# Editing a minibinder against an archaeal isopentenyl-diphosphate Delta-isomerase

The target is an archaeal isopentenyl-diphosphate Delta-isomerase.

Target sequence: MRCSLIIPVADGGKFLFSRRAKDKLPFPGTWVCAVGGKVEEGESFEDAARREMREEVGIEMPLRKVCSFEYNVEFNAVFTIFTTDAPLPNELKLDPSEVQYVKAFSLAEMKEMIKESPDDFAPTFRVALKEFEKNL

Starting binder sequence: QEVEFKNPRLSRAFNRLRRELEESGGDKAAALRRFIEKLSALIRAAEKLNDPDIKDDLDFLRQVALSFRFIARRAAAQ

Predicted starting complex, target first:
Amino acid sequence: MRCSLIIPVADGGKFLFSRRAKDKLPFPGTWVCAVGGKVEEGESFEDAARREMREEVGIEMPLRKVCSFEYNVEFNAVFTIFTTDAPLPNELKLDPSEVQYVKAFSLAEMKEMIKESPDDFAPTFRVALKEFEKNL
Amino acid sequence: QEVEFKNPRLSRAFNRLRRELEESGGDKAAALRRFIEKLSALIRAAEKLNDPDIKDDLDFLRQVALSFRFIARRAAAQ
């Protein structure tokens, strides 16, 4: 399985994350990268990232690859993480079947939230956050 | 919402398990444990097929199983 993840920059040295819809599988109601999804057959990681940005937040803008990593624990996947060079526009078109809301945090704030409420985060997100920070 | 897999038997089996969990009354922790047990059995049965065409279906089911183990752990702590 191949997935593209997008962690856009936000103001003040922060990054944008989303809270998954309460009934959206897998990992309902958890914190995740602001945008993301499965890379489809015939699609590159880059093409999937652009598609997911349009579908989930209604935005088309340049993306920059930060890193790729493998996850081979409970299941097998390859993740590629992208970011932006500028914040997203203030008004986003969110699909409520996918996302409850988006919010900006610093990486330090996010790490503290993981310590306080670890069950609000999937193990895959915790790995992704570490890889993202390491490769910024 | 119902999940659609490439294998329609997996779709029907998984969505049946979801409905059973949603429709369960009484002890939520017991319902979660039963759901996780049946989902694990479904995953093992699908693995025995040795069918490369359902690899993505299996990876998604394994992600769902992981997410519900997190939910069950939190429920048991309360």

All structures and outcomes here come from calculations on the modelled interface, and none has been measured in the laboratory.

## Helix 3 and the target loop around L25

What does V64Y, in the binder's third helix, do? It brings a predicted gain, and this mutant becomes the running best. Like valine, tyrosine rests against target L25, and its broad ring plausibly covers that greasy side chain better. Binder F14 and R18 lose touch with L25, while S67 reaches target P26, F60 reaches target K38, and D59 hydrogen-bonds to the backbone of target N76.

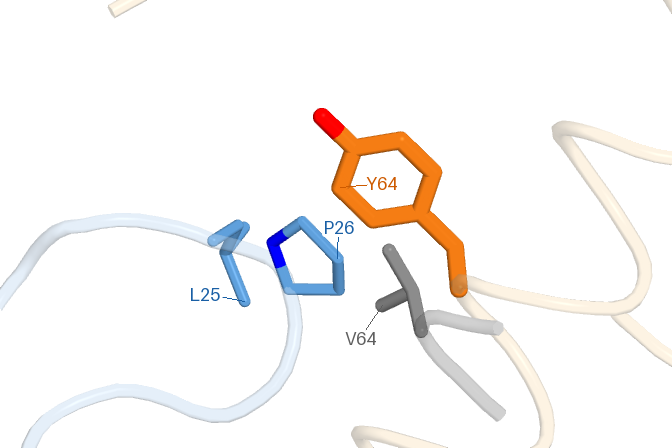
V64Y beside target L25 and P26, with the old side chain gray, the new one orange and target residues blue. Dashes in these pictures mark polar contacts in a single prediction; the text goes by what most predictions agree on, which may be fewer bonds.

How do F60D and F70R fare together? Predicted binding is far weaker, and both are dropped. Binder F60 lies against target K38, and F70 nestles among target F27, D119, F121, A122 and P123. With charged groups replacing both rings, the binder has no reliable placement, so neither edit can be singled out.

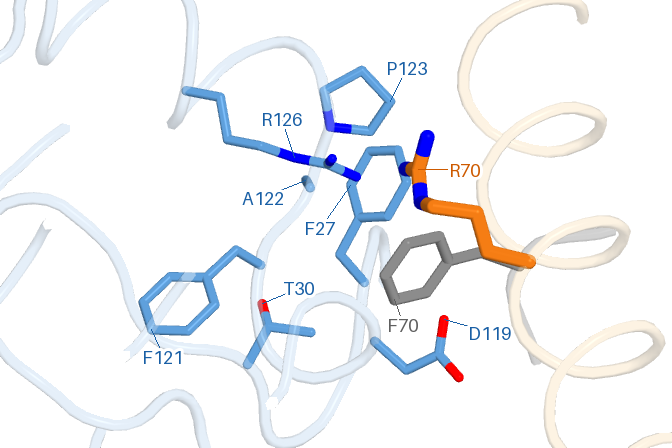
F70R laid onto the earlier pose, near target F27, D119, F121 and P123.

## The end of helix 3 and the target's D119 patch

What follows from R62A with R74M? The result is a large predicted loss. Binder R62 leans on target E74 and F75. Binder R74, though near the positive target R19, forms a salt bridge with target D120 and hydrogen-bonds to the backbone of target P28 and D119. Neither replacement side chain can make polar links, and the calculation finds no convincing pose.

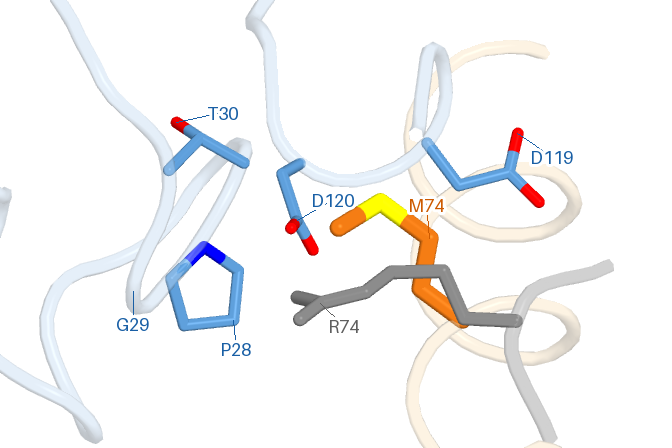
R74M with target P28, D119 and D120.

And if I71L is paired with R74H? Predicted affinity is lower. Leucine keeps isoleucine's contact with target P28, but histidine only grazes target D119, and binder F70 loses target F121. The likelier cause is histidine, which is shorter than arginine and mostly uncharged.

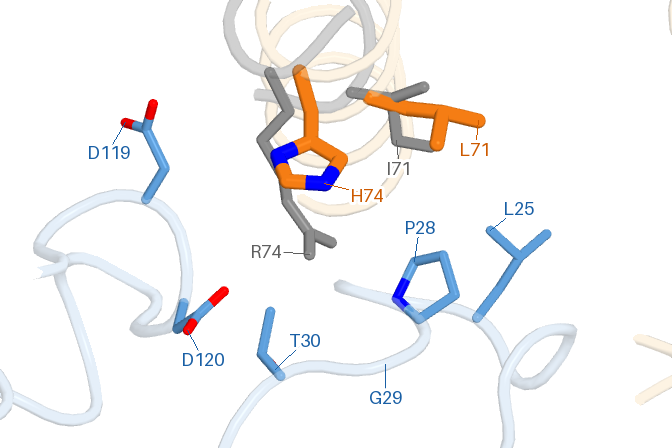
R74H and I71L near target P28, D119 and D120.

What about R74S alone? It is strongly disfavored by the calculation, which no longer places the binder with confidence. This lone edit shows that R74 matters in its own right. Presumably its reach, charge and hydrogen-bond donors together fasten the helix to the target's acidic patch.

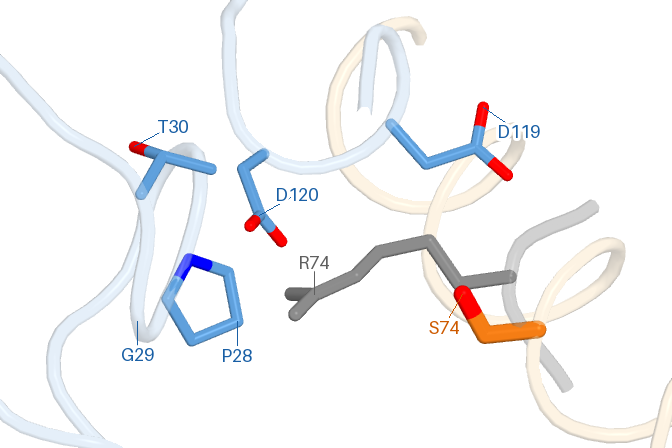
R74S with target P28, D119 and D120.

Does A77T, a turn further along, make a difference? Predicted affinity stays about the same, and the edit is not kept. Where alanine brushes target D119, threonine hydrogen-bonds to it. However, binder R74 gives up its bond to that residue's backbone, so the changes may cancel.

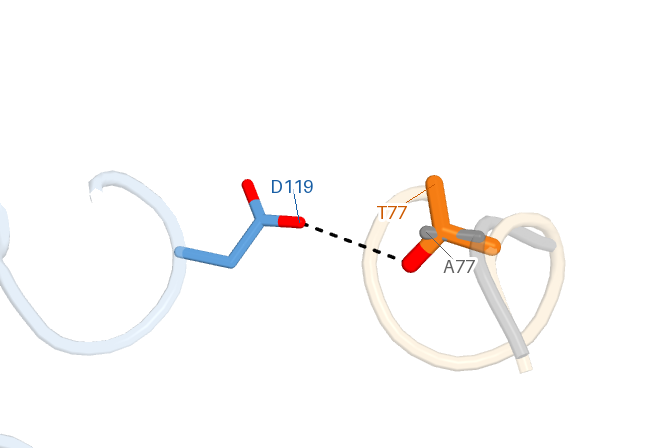
A77T beside target D119.

## Along the binding face of helix 3

How does S67M with F70R turn out? Predicted binding is much weaker, with no dependable pose. The small binder S67 sits against target P26 and F27 and hydrogen-bonds to the F27 backbone, a role methionine is poorly built for. F70R has now appeared in two heavily disfavored mutants, which makes it suspect, though it is never tested alone.

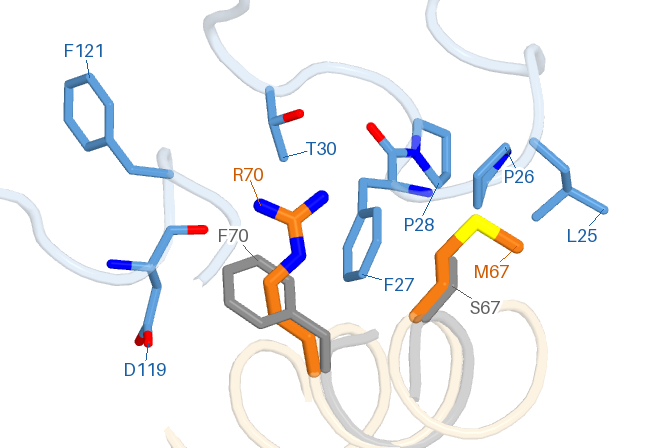
F70R and S67M laid onto the earlier pose, near target P26, F27, D119 and F121.

What comes of lengthening an acid with D59E? The prediction hardly moves, so aspartate stays. Glutamate preserves the hydrogen bond to the backbone of target N76 and trades contact with target F75 for M1, while binder L66 picks up F75. Either length seems to fit.

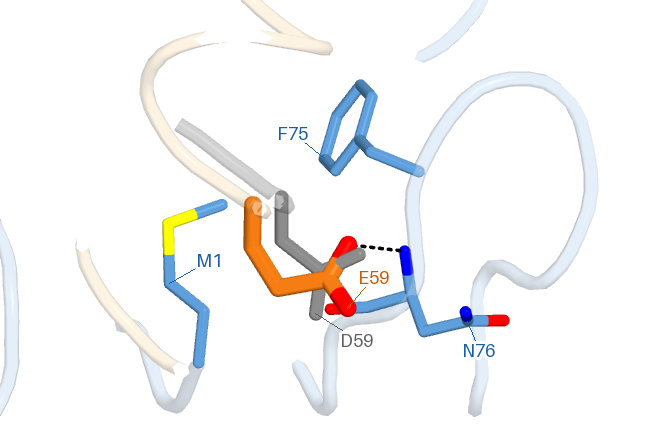
D59E with target M1, F75 and N76.

What happens with Q63R and L66A? The pair gives a large predicted loss and leaves the pose uncertain. In the running best, binder Q63 touches target P26 and F75, and L66 touches target F27 and E74. Adding charge beside these largely nonpolar residues could hurt, as could removing leucine's bulk.

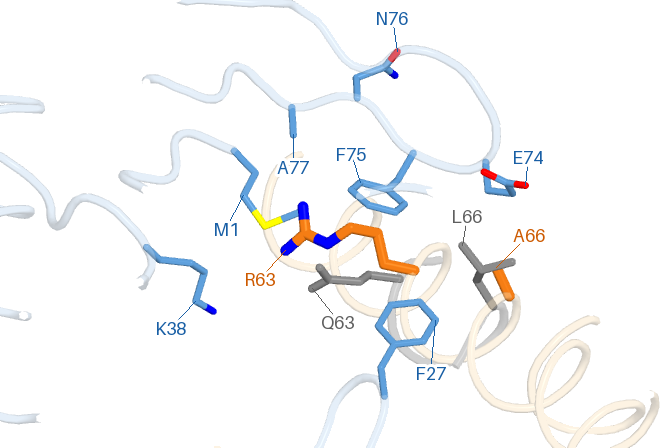
Q63R and L66A laid onto the earlier pose, near target F27, E74 and F75.

What of R18L, in helix 1, together with Y64F? Predicted binding is essentially unchanged, and neither is adopted. L18 settles against target L25, which arginine only skims, and F64 covers target L25 and P26. Meanwhile binder R73 loses its salt bridge to target D119, and R74 its bond to the backbone of target P28. The tyrosine hydroxyl appears dispensable, at least in this pairing.

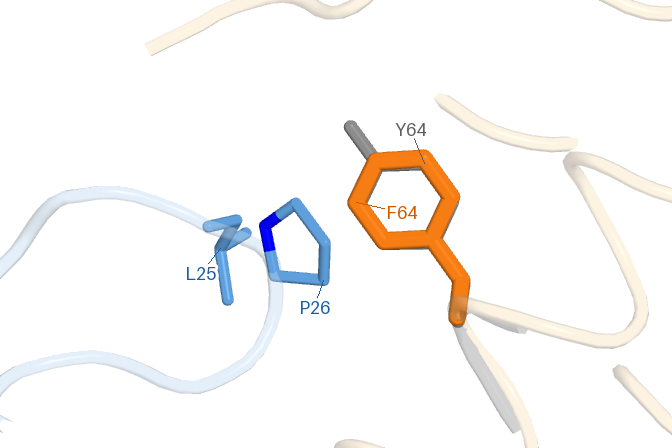
Y64F beside target L25 and P26.

How does the calculation treat Q63K with R74Q? It disfavors them, and the binder shifts to a different pose. K63 leaves target P26 and F75 for F27, P28 and the backbone of D119, while Q74 holds no lasting contact. Lysine moves into territory that R74 occupied, apparently without making up for it.

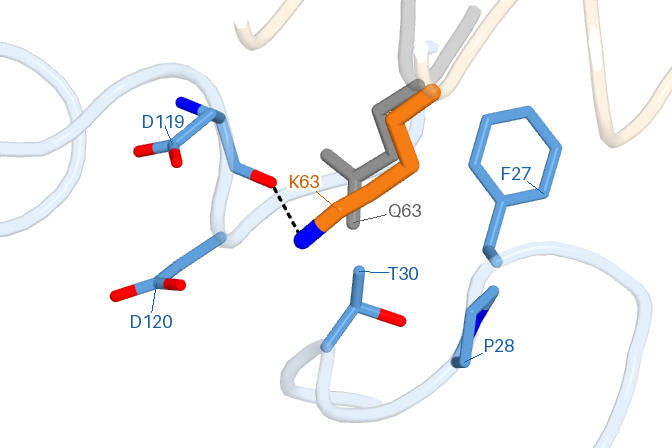
Q63K near target F27, P28 and D119, with the old binder laid onto the new pose.

What do R62K and Q63M do? Predicted affinity is higher, and both enter the running best. K62 touches target E74 and F75 more lightly than arginine, M63 keeps glutamine's contacts with target P26 and F75, and binder R18 regains target L25. A flexible, nonpolar methionine plausibly suits those rings better than an amide, though the credit cannot be divided.

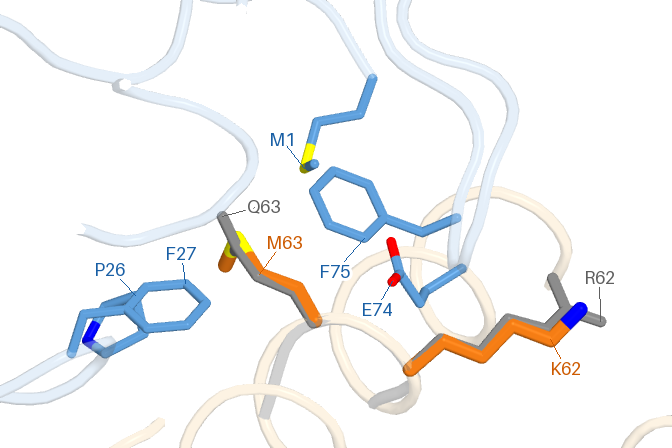
Q63M and R62K near target P26, E74 and F75.

## Helix 3 opposite target M1 and N76

What if D56I and D59L replace acids with hydrocarbon? Predicted binding is weaker. Binder D56 only skims target M1, and I56 finds no steady partner. L59 touches target M1 and N76 but loses the hydrogen bond to the N76 backbone, a likely part of the cost. Binder R18 also slips off target L25.

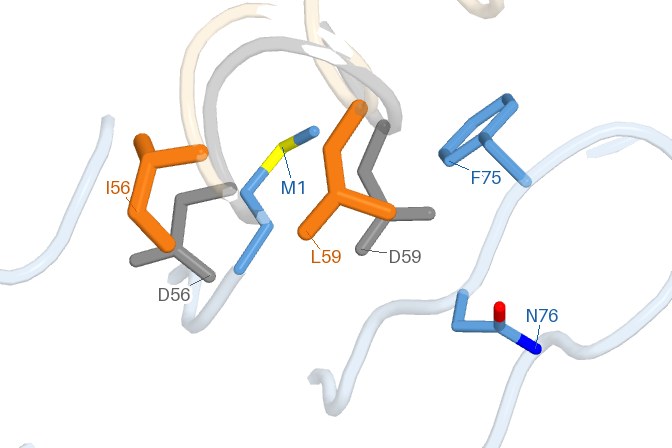
D59L and D56I near target M1, F75 and N76.

How about S11T, in helix 1, with D59N? This mutant shows a predicted gain and takes over as the running best. Binder position 11 has no stable target contact before or after. N59 leaves target F75 but keeps the bond to the N76 backbone, now without a charge, and binder R73 comes to rest on target D119. Asparagine is the likelier contributor, although threonine could act indirectly.

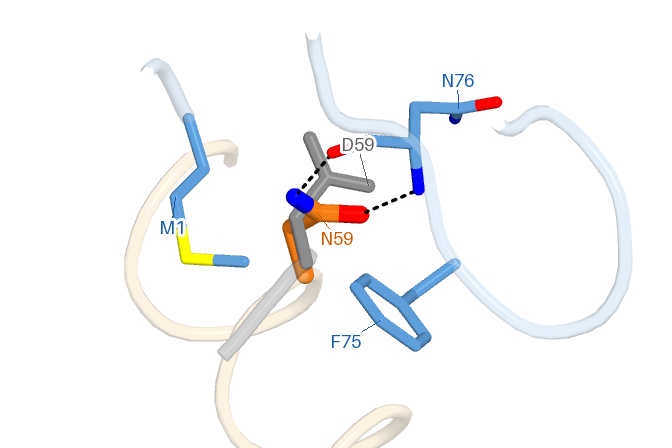
D59N with target M1, F75 and N76.

## Binder side chains facing target L25 to P28

Where do M63I and F68M lead? They lead to a large predicted loss. I63 still meets target M1, P26 and F75, and M68 still meets target L25. Nearby, binder F60 loses target M1 and K38, and Y64 loses target P26. Branched isoleucine or the missing ring may unsettle the helix, but the contacts do not fully explain so large an effect.

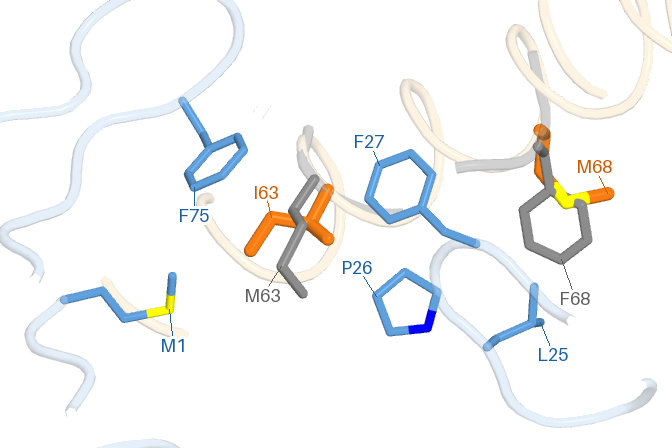
M63I and F68M near target M1, L25, P26 and F75.

And when F68M comes with Y64M? Predicted affinity falls. M64 retains tyrosine's contacts with target L25 and P26, but M68 scarcely reaches L25, and binder R73 leaves target D119. Binder V3 and F14 now touch L25, yet this does not compensate. Both mutants containing F68M are disfavored, suggesting that a ring serves better there.

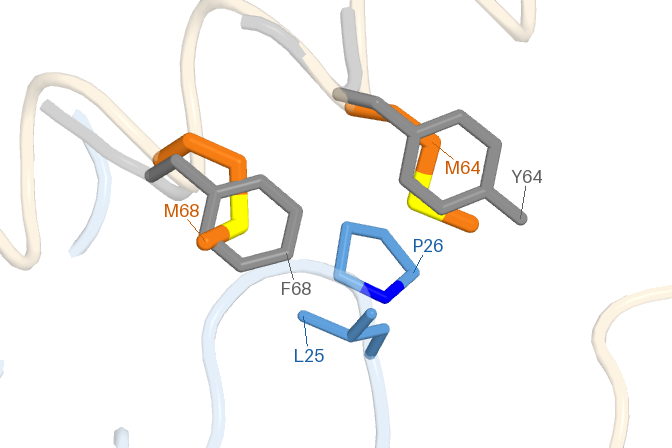
Y64M and F68M beside target L25 and P26.

What is the effect of L10I with I71T? The calculation sees little difference, and the running best stands. Binder position 10, in helix 1, makes no steady target contact either way. T71 only brushes target P28, against which isoleucine sits snugly, so that contact seems to contribute little.

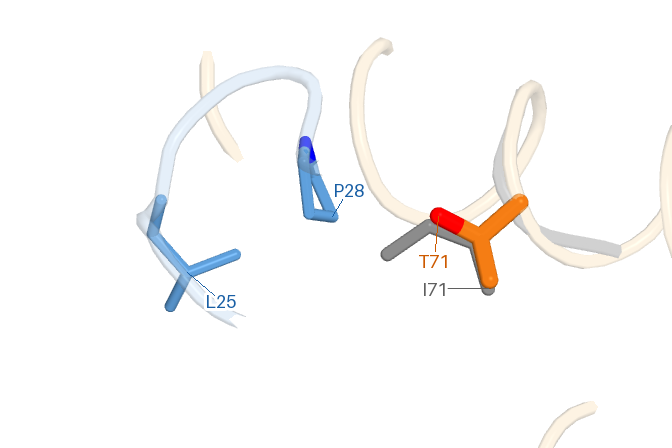
I71T near target L25 and P28.

## Binder positions 60 and 70, and the supporting helices

How do F60E and F70H perform? Predicted binding is stronger, and both are carried forward. E60 keeps phenylalanine's contact with target M1 and forms a salt bridge with target K38. H70 still lies against target F27, D119 and P123, and adds hydrogen bonds to the backbone of D119 and F121. Binder R74 gains target T30, while R73 loses its salt bridge to D119.

The contrast with F60D and F70R is instructive. Glutamate reaches further than aspartate, and histidine offers polar atoms while remaining a compact ring. Either difference could matter, since these positions are never edited alone.

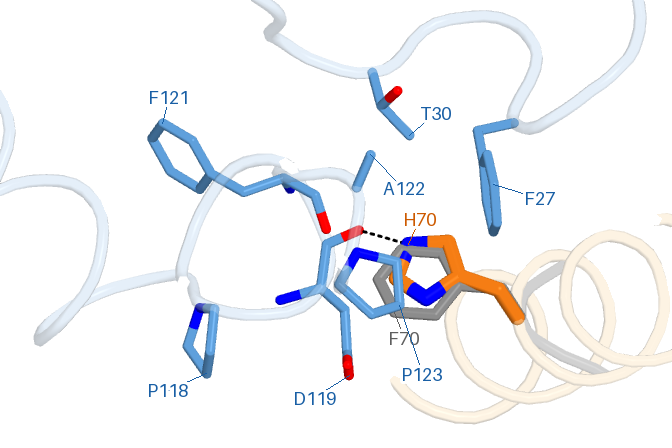
F70H among target F27, D119, F121 and P123.

What does L10I do alongside A31P, in helix 2? Predicted affinity is about level, so neither is kept. Neither binder position has a steady target contact, before or after. Proline can disturb a helix, but no cost shows up in this interface prediction.

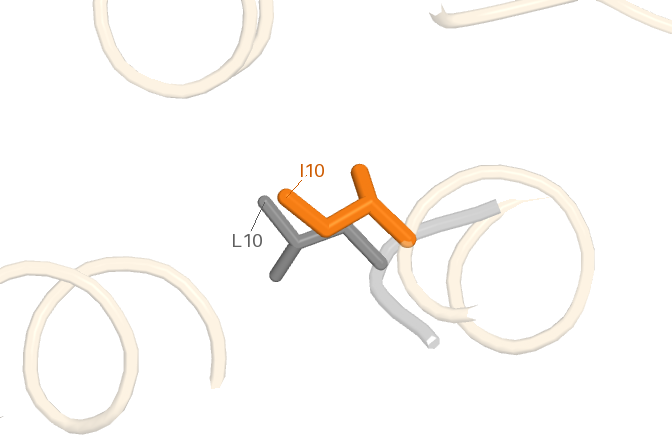
L10I, with no target residue close enough to be drawn.

## What the target asks of a binder

The best design overall carries S11T, D59N, F60E, R62K, Q63M, V64Y and F70H. It is strongly favored over the start by the calculation, and its modelled interface is confident.

Final binder sequence: QEVEFKNPRLTRAFNRLRRELEESGGDKAAALRRFIEKLSALIRAAEKLNDPDIKDDLNELKMYALSFRHIARRAAAQ

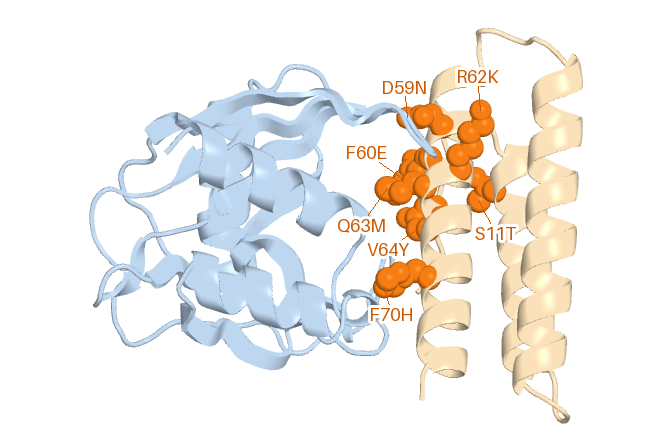
The whole final complex, with the target pale blue, the binder pale orange and side chains that differ from the start as orange spheres.

The predictions favor an interface carried by helix 3, nonpolar in the middle and polar at both ends. In the middle, they favor an aromatic ring at binder position 64 and, less certainly, at 68, both against target L25. The best design also places M63 against target M1, P26 and F75, L66 against target F27 and F75, and the small S67 at the F27 backbone, though these positions are only tested in paired edits.

At one end, the predictions favor a side chain at binder position 59 that can hydrogen-bond to target N76, with asparagine in the best design, and glutamate at 60 facing target K38. At the other, they favor a ring at 70, with histidine also bonding to the backbone of target D119 and F121. The clearest preference is for arginine at 74, linking target D120 to the backbone around P28 and D119.

Every mutant that replaces binder R74 is disfavored. So are the combinations with arginine at 70, a positive charge or isoleucine at 63, methionine at 68, or hydrocarbon at both 56 and 59. The edits tried at binder positions 10, 31 and 77, like threonine at 71, offer no predicted advantage.